# A minibinder against a Microgenomates PIN domain

The starting design was a helical minibinder of 74 residues, set against a PIN domain-containing protein from the Microgenomates group. Every structure and outcome described here was computed, not measured.

Target: MKYLLDTHVFIWWLEADQRLSQNLKRIIDNPNNIKFVSVATFWEIIIKVHTKKLFLKTPVKNILKNFEFETLEINLKHVLGLEKLPDYHKDPFDRMLIAQAKVEDCTLITNDPKIQKYKVKIVG

Starting design: MTLAEKFVNAIAALLREKDKEELAKVLRELREAKTPELYEEVFEIIFRRQQSGEMKPQLAQKMGRIIRRAAEAQ

A model of the two together, with the target as the first chain:
Amino acid sequence: MKYLLDTHVFIWWLEADQRLSQNLKRIIDNPNNIKFVSVATFWEIIIKVHTKKLFLKTPVKNILKNFEFETLEINLKHVLGLEKLPDYHKDPFDRMLIAQAKVEDCTLITNDPKIQKYKVKIVG
Amino acid sequence: MTLAEKFVNAIAALLREKDKEELAKVLRELREAKTPELYEEVFEIIFRRQQSGEMKPQLAQKMGRIIRRAAEAQ
Repeated sequence: MKYLLDTHVFIWWLEADQRLSQNLKRIIDNPNNIKFVSVATFWEIIIKVHTKKLFLKTPVKNILKNFEFETLEINLKHVLGLEKLPDYHKDPFDRMLIAQAKVEDCTLITNDPKIQKYKVKIVG
Repeated sequence: MTLAEKFVNAIAALLREKDKEELAKVLRELREAKTPELYEEVFEIIFRRQQSGEMKPQLAQKMGRIIRRAAEAQ
């Protein structure tokens, strides 16, 4: 199964945060599942750390050094996929993740109720 | 020790030793066995060791990624 992690789920997994449910943790921990983290997630993290909207226990450079999931690049098909998304919310990083999940046929791991309004495979 | 356990132990040890040449050889042997059940057993052992704390999460994910990529090589 191919999974795409949203930004908060990725951070919670990295930091062993109890807000990540045991069910989602087992899905992410399973080495047979393919887990992607988007370049958009890394971009969002860098911005939020710089603007002090996110405080990480682990410095960003150490996250990248020890990163063992798959990186999902952003390509033109993903960008064009944004045109087809309904206008349910405005977060550009979440919208990119939704577009990528649809184009790549990934199940998006998120507990954000706003994202559940989209026609995309979701667990969380 | 099962064959799957032997592969898991060998791959983990070779990653720690950073022996890229022998690691590639072992991964090729696993792929050439062409036994889907063996891959399933390998992944299950890795998962169980991560859940029990016997294997660190970073090592388990690295092994999973490397084994999946080697299985896809043609």

The binder sat on the target through its third and fourth helices. Helix 3 covered the target stretch from Arg26 to Asn32, including the loop around Pro31. Helix 4 passed over target Trp13 and presented basic side chains to target Glu68 and Glu70. Each mutant was made from the best design at that point, called the reference, and compared with it.

## 1. Positions 47, 62 and 65

The first mutant had tryptophan in place of both Phe47 and Lys62, and asparagine in place of Arg65. Phe47 had packed against target Arg26 and Asp29 through Pro31. Lys62 had rested on target Glu68, with which Arg65 formed a salt bridge and a backbone hydrogen bond.

Set against the reference, its predicted binding was far inferior. No reliable pose emerged, perhaps because asparagine lacks arginine's reach and charge, or because the larger rings did not fit.

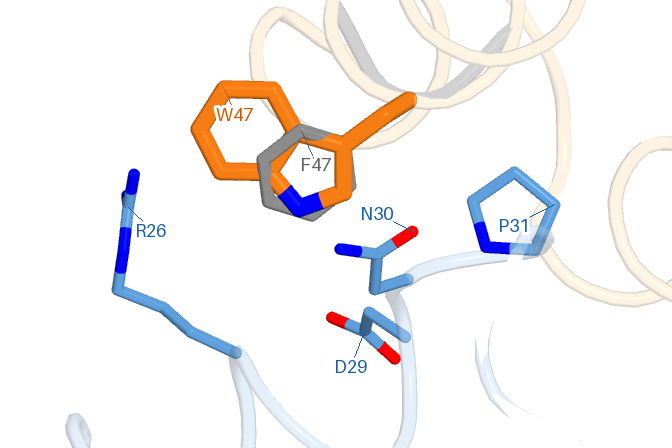
Tryptophan in place of Phe47 (old side chain gray, new orange), overlaid on the reference pose beside target Arg26, Asp29, Asn30 and Pro31 (blue). Each close-up shows one of several predicted models, with close polar atoms joined by dashes; the text follows the consensus of the predictions, so the two can differ.

## 2. Positions 47, 60 and 69

Glutamate went in place of Phe47, methionine in place of Ala60 and asparagine in place of Arg69. Phe47 had covered the target's Pro31 loop, Ala60 had grazed that proline, and Arg69 had paired with target Glu70.

In the model, these substitutions left the binder much worse at binding, with its placement uncertain. An acid near target Asp29 and a missing salt bridge were both plausible costs.

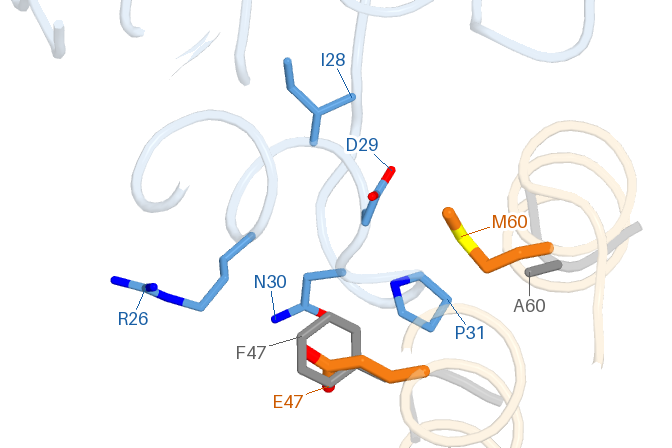
Glutamate at 47 and methionine at 60, with target Arg26 and Ile28 through Pro31.

## 3. Positions 60, 64 and 69

This mutant carried valine in place of Ala60 and methionine in place of both Gly64 and Arg69. The two small residues had lain just against target Pro31, while Arg69 bridged to target Glu70.

Relative to the reference, it was predicted to be a far poorer binder and had no dependable pose. Added bulk may have crowded the proline, and methionine could not supply the lost charge.

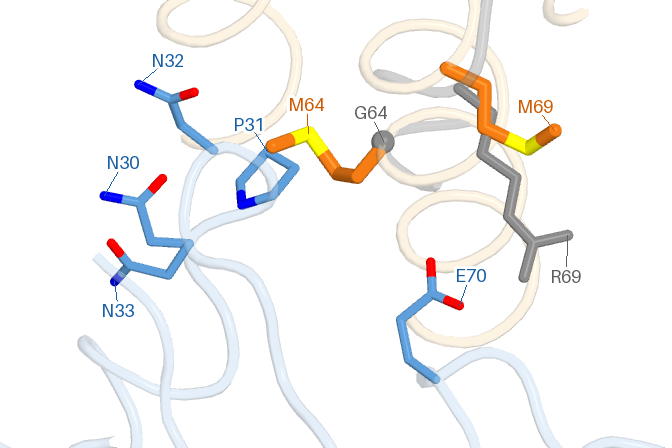
Methionines at 64 and 69, overlaid on the reference pose near target Pro31, Asn32 and Glu70.

## 4. Positions 46, 68 and 69

Leucine was put in place of both Ile46 and Arg69, and lysine in place of Arg68. Ile46 had packed on target Pro31, and both arginines had paired with target Glu70. Arg68 had also touched target Ile34 and hydrogen-bonded to the Pro31 backbone.

The binder was then expected to hold the target much more loosely, and could not be placed with confidence. Lysine kept a positive charge, but probably could not serve several partners as arginine's broad guanidinium group can.

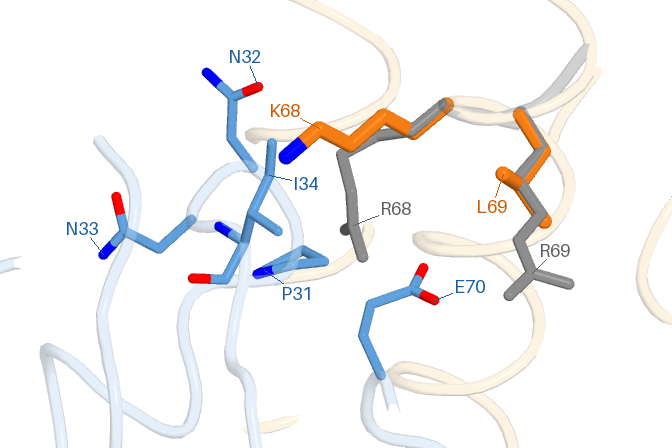
Lysine at 68 and leucine at 69, overlaid on the reference pose near target Pro31, Ile34 and Glu70.

## 5. Positions 61, 65 and 68

Valine stood in place of Gln61, tyrosine in place of Arg65 and alanine in place of Arg68. Gln61 had packed on target Trp13 and Phe69 and hydrogen-bonded to target Lys35 and the Asp29 backbone. The arginines had engaged the target's two glutamates.

The computed result was a large loss of binding, with no settled pose. Removing so much of helix 4's polar network at once was the likely cause.

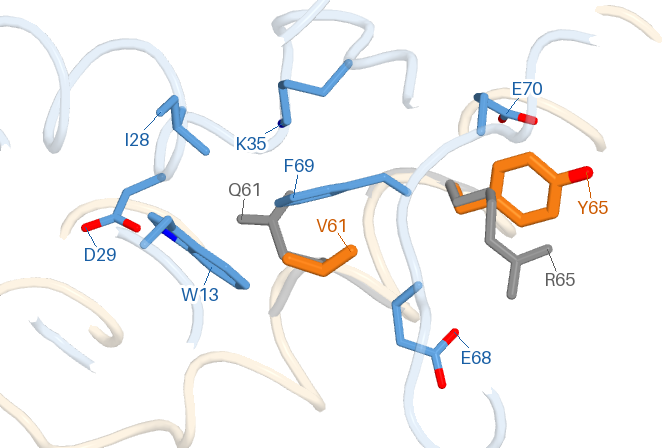
Valine at 61 and tyrosine at 65, overlaid on the reference pose near target Trp13, Lys35, Glu68 and Glu70.

## 6. Positions 43, 51 and 69

The substitutions were methionine in place of Phe43, glutamate in place of Gln51 and alanine in place of Arg69. The old residues had, respectively, packed on target Pro31 and Asn32, hydrogen-bonded to target Asp29 and paired with target Glu70.

The mutant was predicted to be a weaker binder than the reference. Met43 kept the same partners and Glu51 found a salt bridge with target Arg26, but Ala69 made no lasting contact. The new charge pair apparently did not repay what was lost.

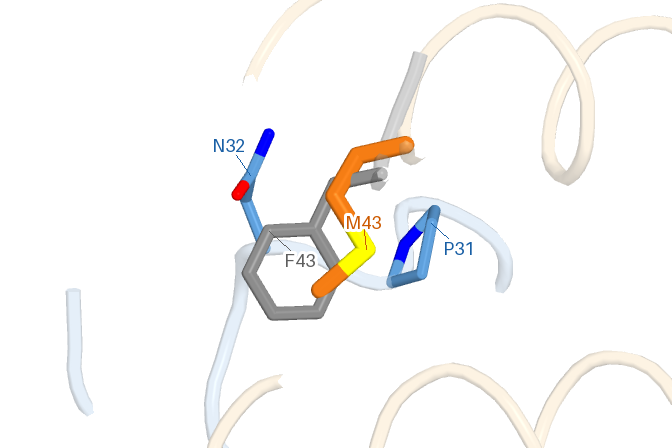
Methionine in place of Phe43, with target Pro31 and Asn32.

## 7. Positions 50, 65 and 68

Histidine went in place of Gln50, aspartate in place of Arg65 and methionine in place of Arg68. Gln50 had packed against and hydrogen-bonded to target Asp29, and the arginines had bridged to target Glu68 and Glu70.

Modelled binding proved far inferior to the reference's, and no trustworthy pose was found. Two positive charges had gone and an acid now faced acids, which probably introduced repulsion.

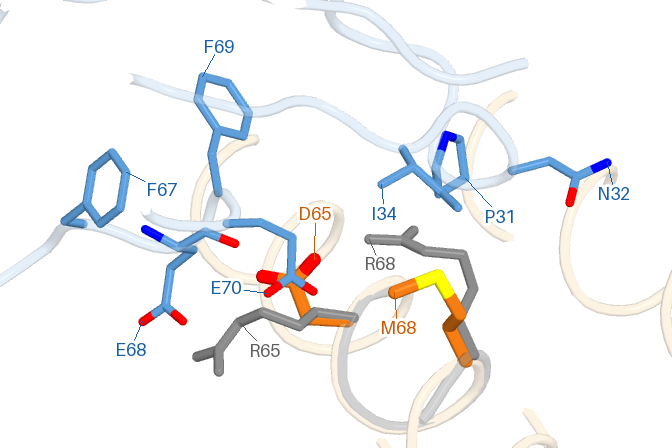
Aspartate at 65 and methionine at 68, overlaid on the reference pose near target Pro31, Glu68 and Glu70.

## 8. Positions 18, 58 and 71

This mutant had aspartate in place of Lys18, methionine in place of Gln58 and arginine in place of Ala71. Only Gln58 had reached the target, brushing Asn66 and Glu68.

In the model, the substitutions left the binder better at binding, and all three were carried into a new reference. Met58 packed on target Trp13, Glu68 and Phe69, and Arg71 hydrogen-bonded to target Asn32, while Asp18 stayed off the interface. Binder Arg68 gained a bond to the target Asn33 backbone, and Gln61 traded its Asp29 bond for packing on target Glu68. A flexible nonpolar chain against aromatic rings was a plausible source of the gain, though it was not tested alone.

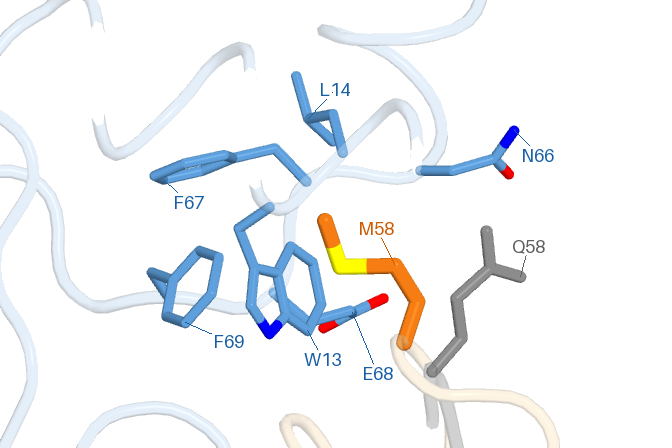
Methionine in place of Gln58, with target Trp13, Asn66, Glu68 and Phe69.

## 9. Positions 40, 51 and 60

Glutamine was put in place of Glu40, methionine in place of Gln51 and valine in place of Ala60. Glu40 had made no consistent contact, Gln51 had hydrogen-bonded to target Asp29, and Ala60 had skimmed target Pro31.

This made a much poorer predicted binder. Gln40 only grazed target Asn32, Met51 lost contact, and Val60 packed on target Pro31. Met58 also came off target Phe69, suggesting that valine's bulk had nudged helix 4.

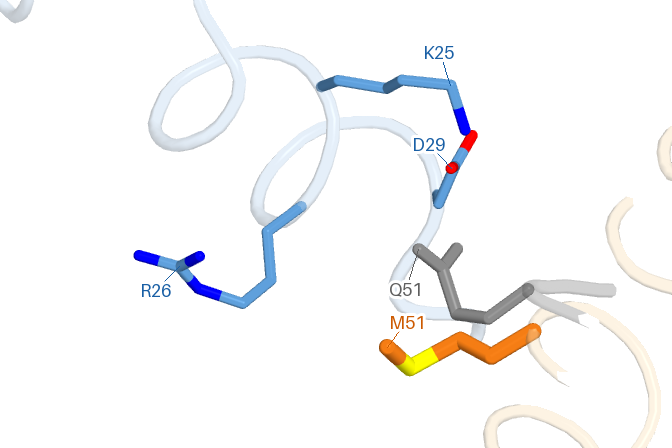
Methionine in place of Gln51, with target Lys25, Arg26 and Asp29.

## 10. Positions 62, 68 and 69

Isoleucine stood in place of Lys62, tyrosine in place of Arg68 and glutamine in place of Arg69. Lys62 had leaned on target Glu68. Both arginines had paired with target Glu70, and Arg68 had also bonded to the target's Pro31 and Asn33 backbone.

The binder was expected to hold on far more loosely, and its pose was unresolved. Stripping three positive charges from opposite an acidic patch probably explained this.

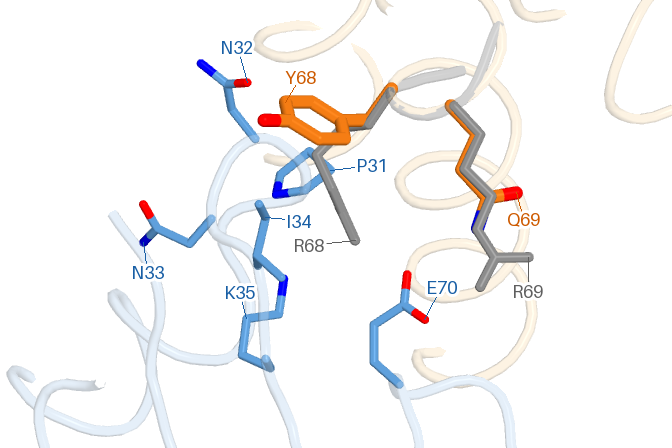
Tyrosine at 68 and glutamine at 69, overlaid on the reference pose near target Pro31, Asn33 and Glu70.

## 11. Positions 43, 50 and 62

The mutant carried alanine in place of Phe43, valine in place of Gln50 and arginine in place of Lys62. Phe43 had covered target Pro31 and Asn32, Gln50 had bonded to target Asp29, and Lys62 had touched target Glu68.

The computed result was a large loss in binding. Val50 still packed on Asp29 and Arg62 formed a salt bridge with Glu68, but Ala43 scarcely reached the loop. Binder Gln51 and Arg68 lost their bonds to target Asp29 and Pro31, respectively. Removing the ring may have loosened the whole fit around the loop.

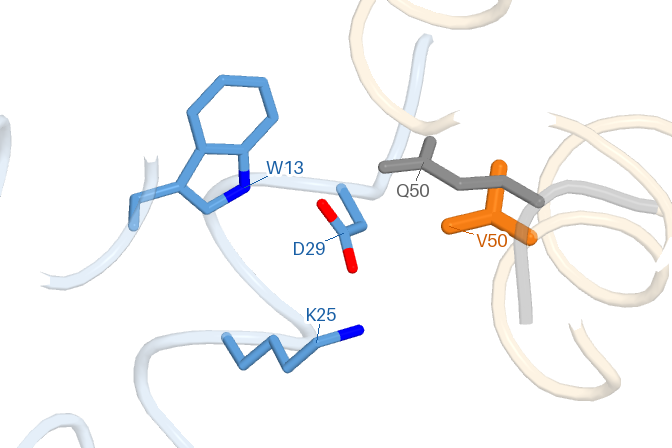
Valine in place of Gln50, with target Trp13, Lys25 and Asp29.

## 12. Positions 47, 50 and 62

Valine in place of Gln50 and arginine in place of Lys62, positions facing target Asp29 and Glu68, now came with leucine in place of Phe47. That ring had spanned target Arg26 and Asp29 through Pro31.

Predicted binding was about the same as the reference's, and the mutant was not kept. Leu47 packed only on target Asp29 and Asn30, while Val50 and Arg62 packed on their earlier partners. The Gln51 hydrogen bond and Met58's contact with target Phe69 lapsed. Since the previous mutant shared two of these substitutions, its loss most likely came from alanine at 43.

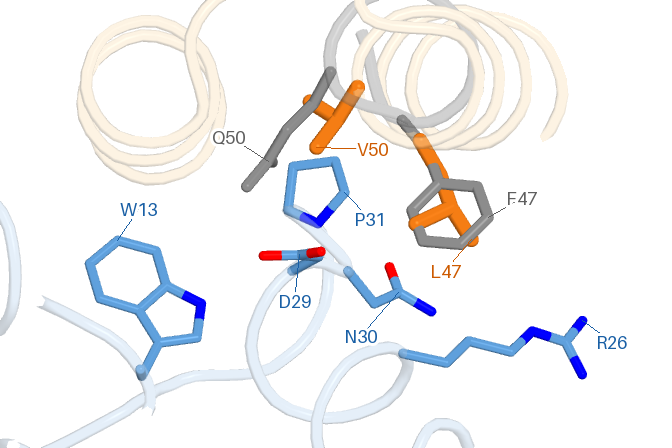
Leucine at 47 and valine at 50, with target Arg26, Asp29, Asn30 and Pro31.

## 13. Positions 43, 57 and 65

Arginine went in place of Phe43, glutamate in place of Pro57 and leucine in place of Arg65. These residues had met the target's Pro31 loop, Trp13 and Glu68, respectively.

Against the reference, predicted binding was far inferior. The binder took a different pose, with Arg43 bridging to target Glu68, Leu65 on target Asp29, Pro31 and Glu68, and Glu57 unfavorably near target Glu70. Swapping charged and nonpolar side chains had apparently undone the original match.

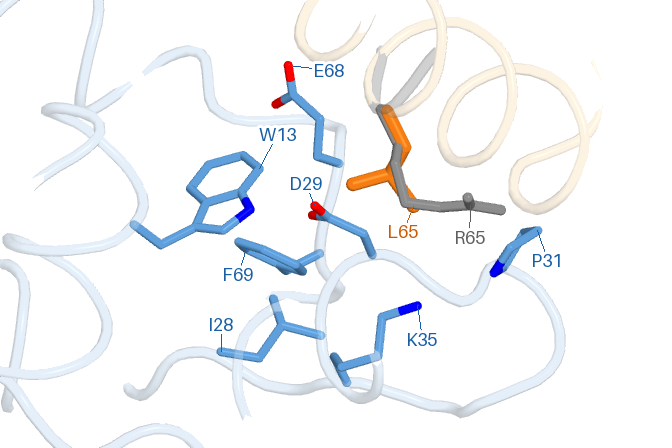
Leucine in place of Arg65, with the reference binder overlaid on the mutant's pose near target Asp29, Pro31 and Glu68.

## 14. Positions 31, 50 and 60

This mutant had alanine in place of binder Arg31, valine in place of Gln50 and glycine in place of Ala60. Arg31 had lain off the interface, Gln50 had bonded to target Asp29, and Ala60 had grazed target Pro31.

In the model, the binder appeared better at binding, and it became the reference with all three substitutions. Ala31 made no steady contact, Val50 packed on Asp29, Gly60 still grazed the proline, and Lys62 gained a salt bridge with target Glu68. Glycine may have let helix 4 settle more comfortably, but the contacts did not clearly explain the gain.

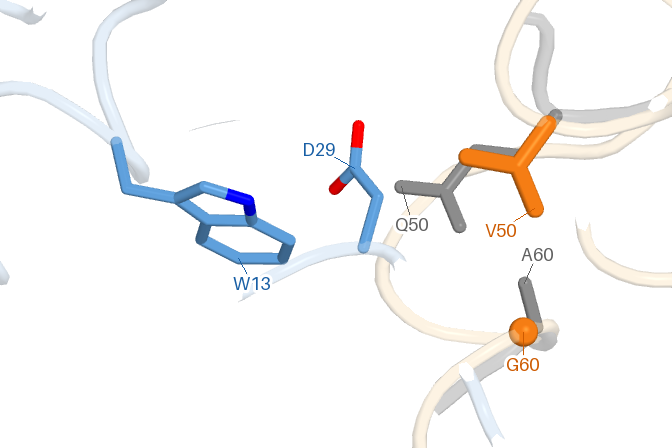
Valine at 50 and glycine at 60, with target Trp13 and Asp29.

## 15. Positions 58, 60 and 65

Tyrosine was put in place of Met58, tryptophan in place of Gly60 and lysine in place of Arg65. Met58 had packed on target Trp13 and Phe67 through Phe69, Gly60 had skirted target Pro31, and Arg65 had held target Glu68.

The mutant was predicted to be a far poorer binder, with no credible pose. Tryptophan probably could not fit at 60, where every enlargement had accompanied a large loss.

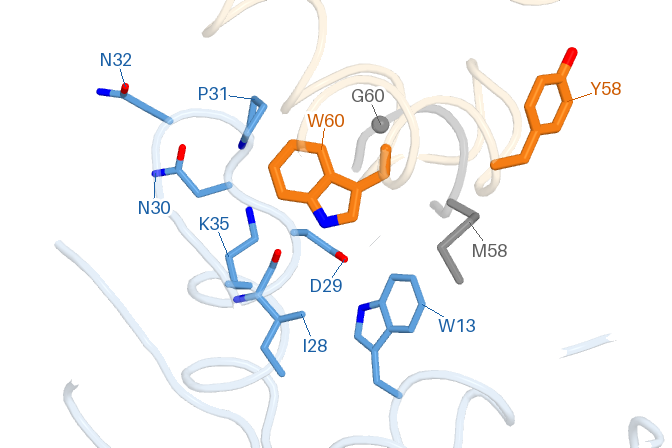
Tyrosine at 58 and tryptophan at 60, overlaid on the reference pose near target Trp13, Asp29 and Pro31.

## 16. Positions 57, 61 and 62

Tryptophan stood in place of Pro57, methionine in place of Gln61 and tyrosine in place of Lys62. Pro57 and Gln61 had both packed on target Trp13. Gln61 had also bonded to target Lys35 and the Ile28 backbone, and Lys62 had paired with target Glu68.

The binder was expected to hold on much more loosely. Trp57 made broad contact, including hydrogen bonds to target Ile28 and Asp29, but Met61 shifted to the target's Pro31 loop and Tyr62 merely packed on Glu68. Met58 left target Trp13 and Phe69, so the large ring seemed to have displaced better interactions.

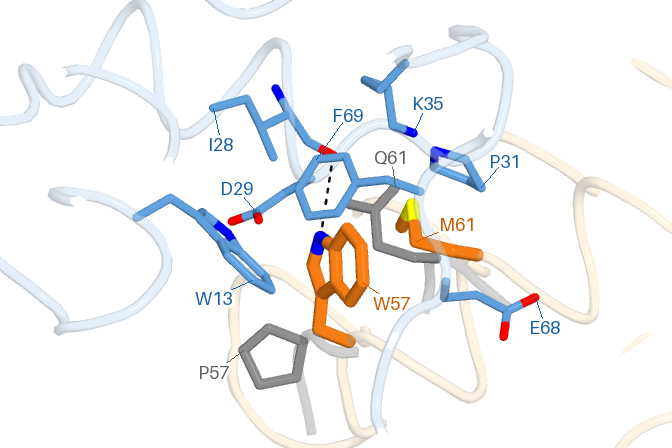
Tryptophan at 57 and methionine at 61, with target Trp13, Ile28, Asp29 and Phe69.

## 17. Positions 51, 62 and 69

The substitutions were threonine in place of Gln51, tyrosine in place of Lys62 and lysine in place of Arg69. The old side chains had bonded to target Asp29, Glu68 and Glu70, respectively.

The computed result was a large loss in binding, without a dependable pose. Tyrosine gave up a charge, and the shorter threonine and lysine may have fallen short of their partners.

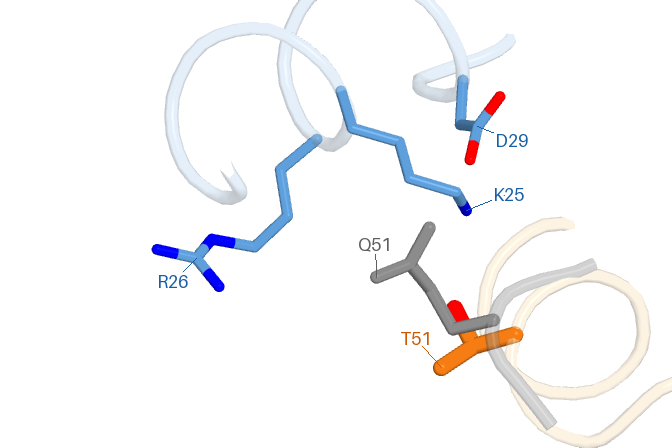
Threonine in place of Gln51, overlaid on the reference pose near target Lys25, Arg26 and Asp29.

## The final design and what the target favors

The best design was mutant 14, carrying Asp18, Ala31, Val50, Met58, Gly60 and Arg71. It had a confidently modelled interface and was predicted to bind far better than the starting design.

Final design: MTLAEKFVNAIAALLREDDKEELAKVLRELAEAKTPELYEEVFEIIFRRVQSGEMKPMLGQKMGRIIRRAREAQ

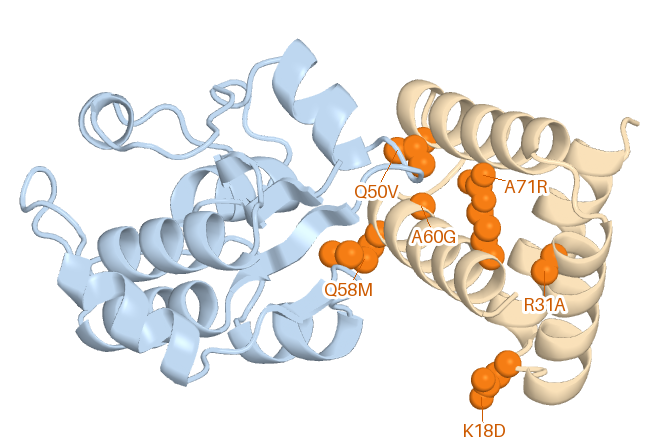
The final complex, with the target pale blue, the binder pale orange and side chains that differ from the start as orange spheres.

Substitutions always came in threes, so preferences at single positions remain inferences. The predictions favored long basic side chains opposite target Glu68 and Glu70: arginine at binder positions 65, 68 and 69, supported by lysine or arginine at 62. Every mutant that replaced one of those three arginines fared worse, even with lysine.

Around target Pro31, the predictions favored nonpolar cover from binder Phe43, Ile46 and Phe47, with leucine tolerated at 47, and minimal side chains at 60 and 64. Target Asp29 was suited by valine at 50 beside Gln51. Target Trp13 and Phe69 were best met by Met58 and the hydrogen-bonding Gln61, with compact Pro57 against the tryptophan. The changes to avoid were added bulk at 60, loss of the ring at 43, large aromatics at 57 or 62, and neutral or acidic residues in place of the arginines facing the target's glutamates.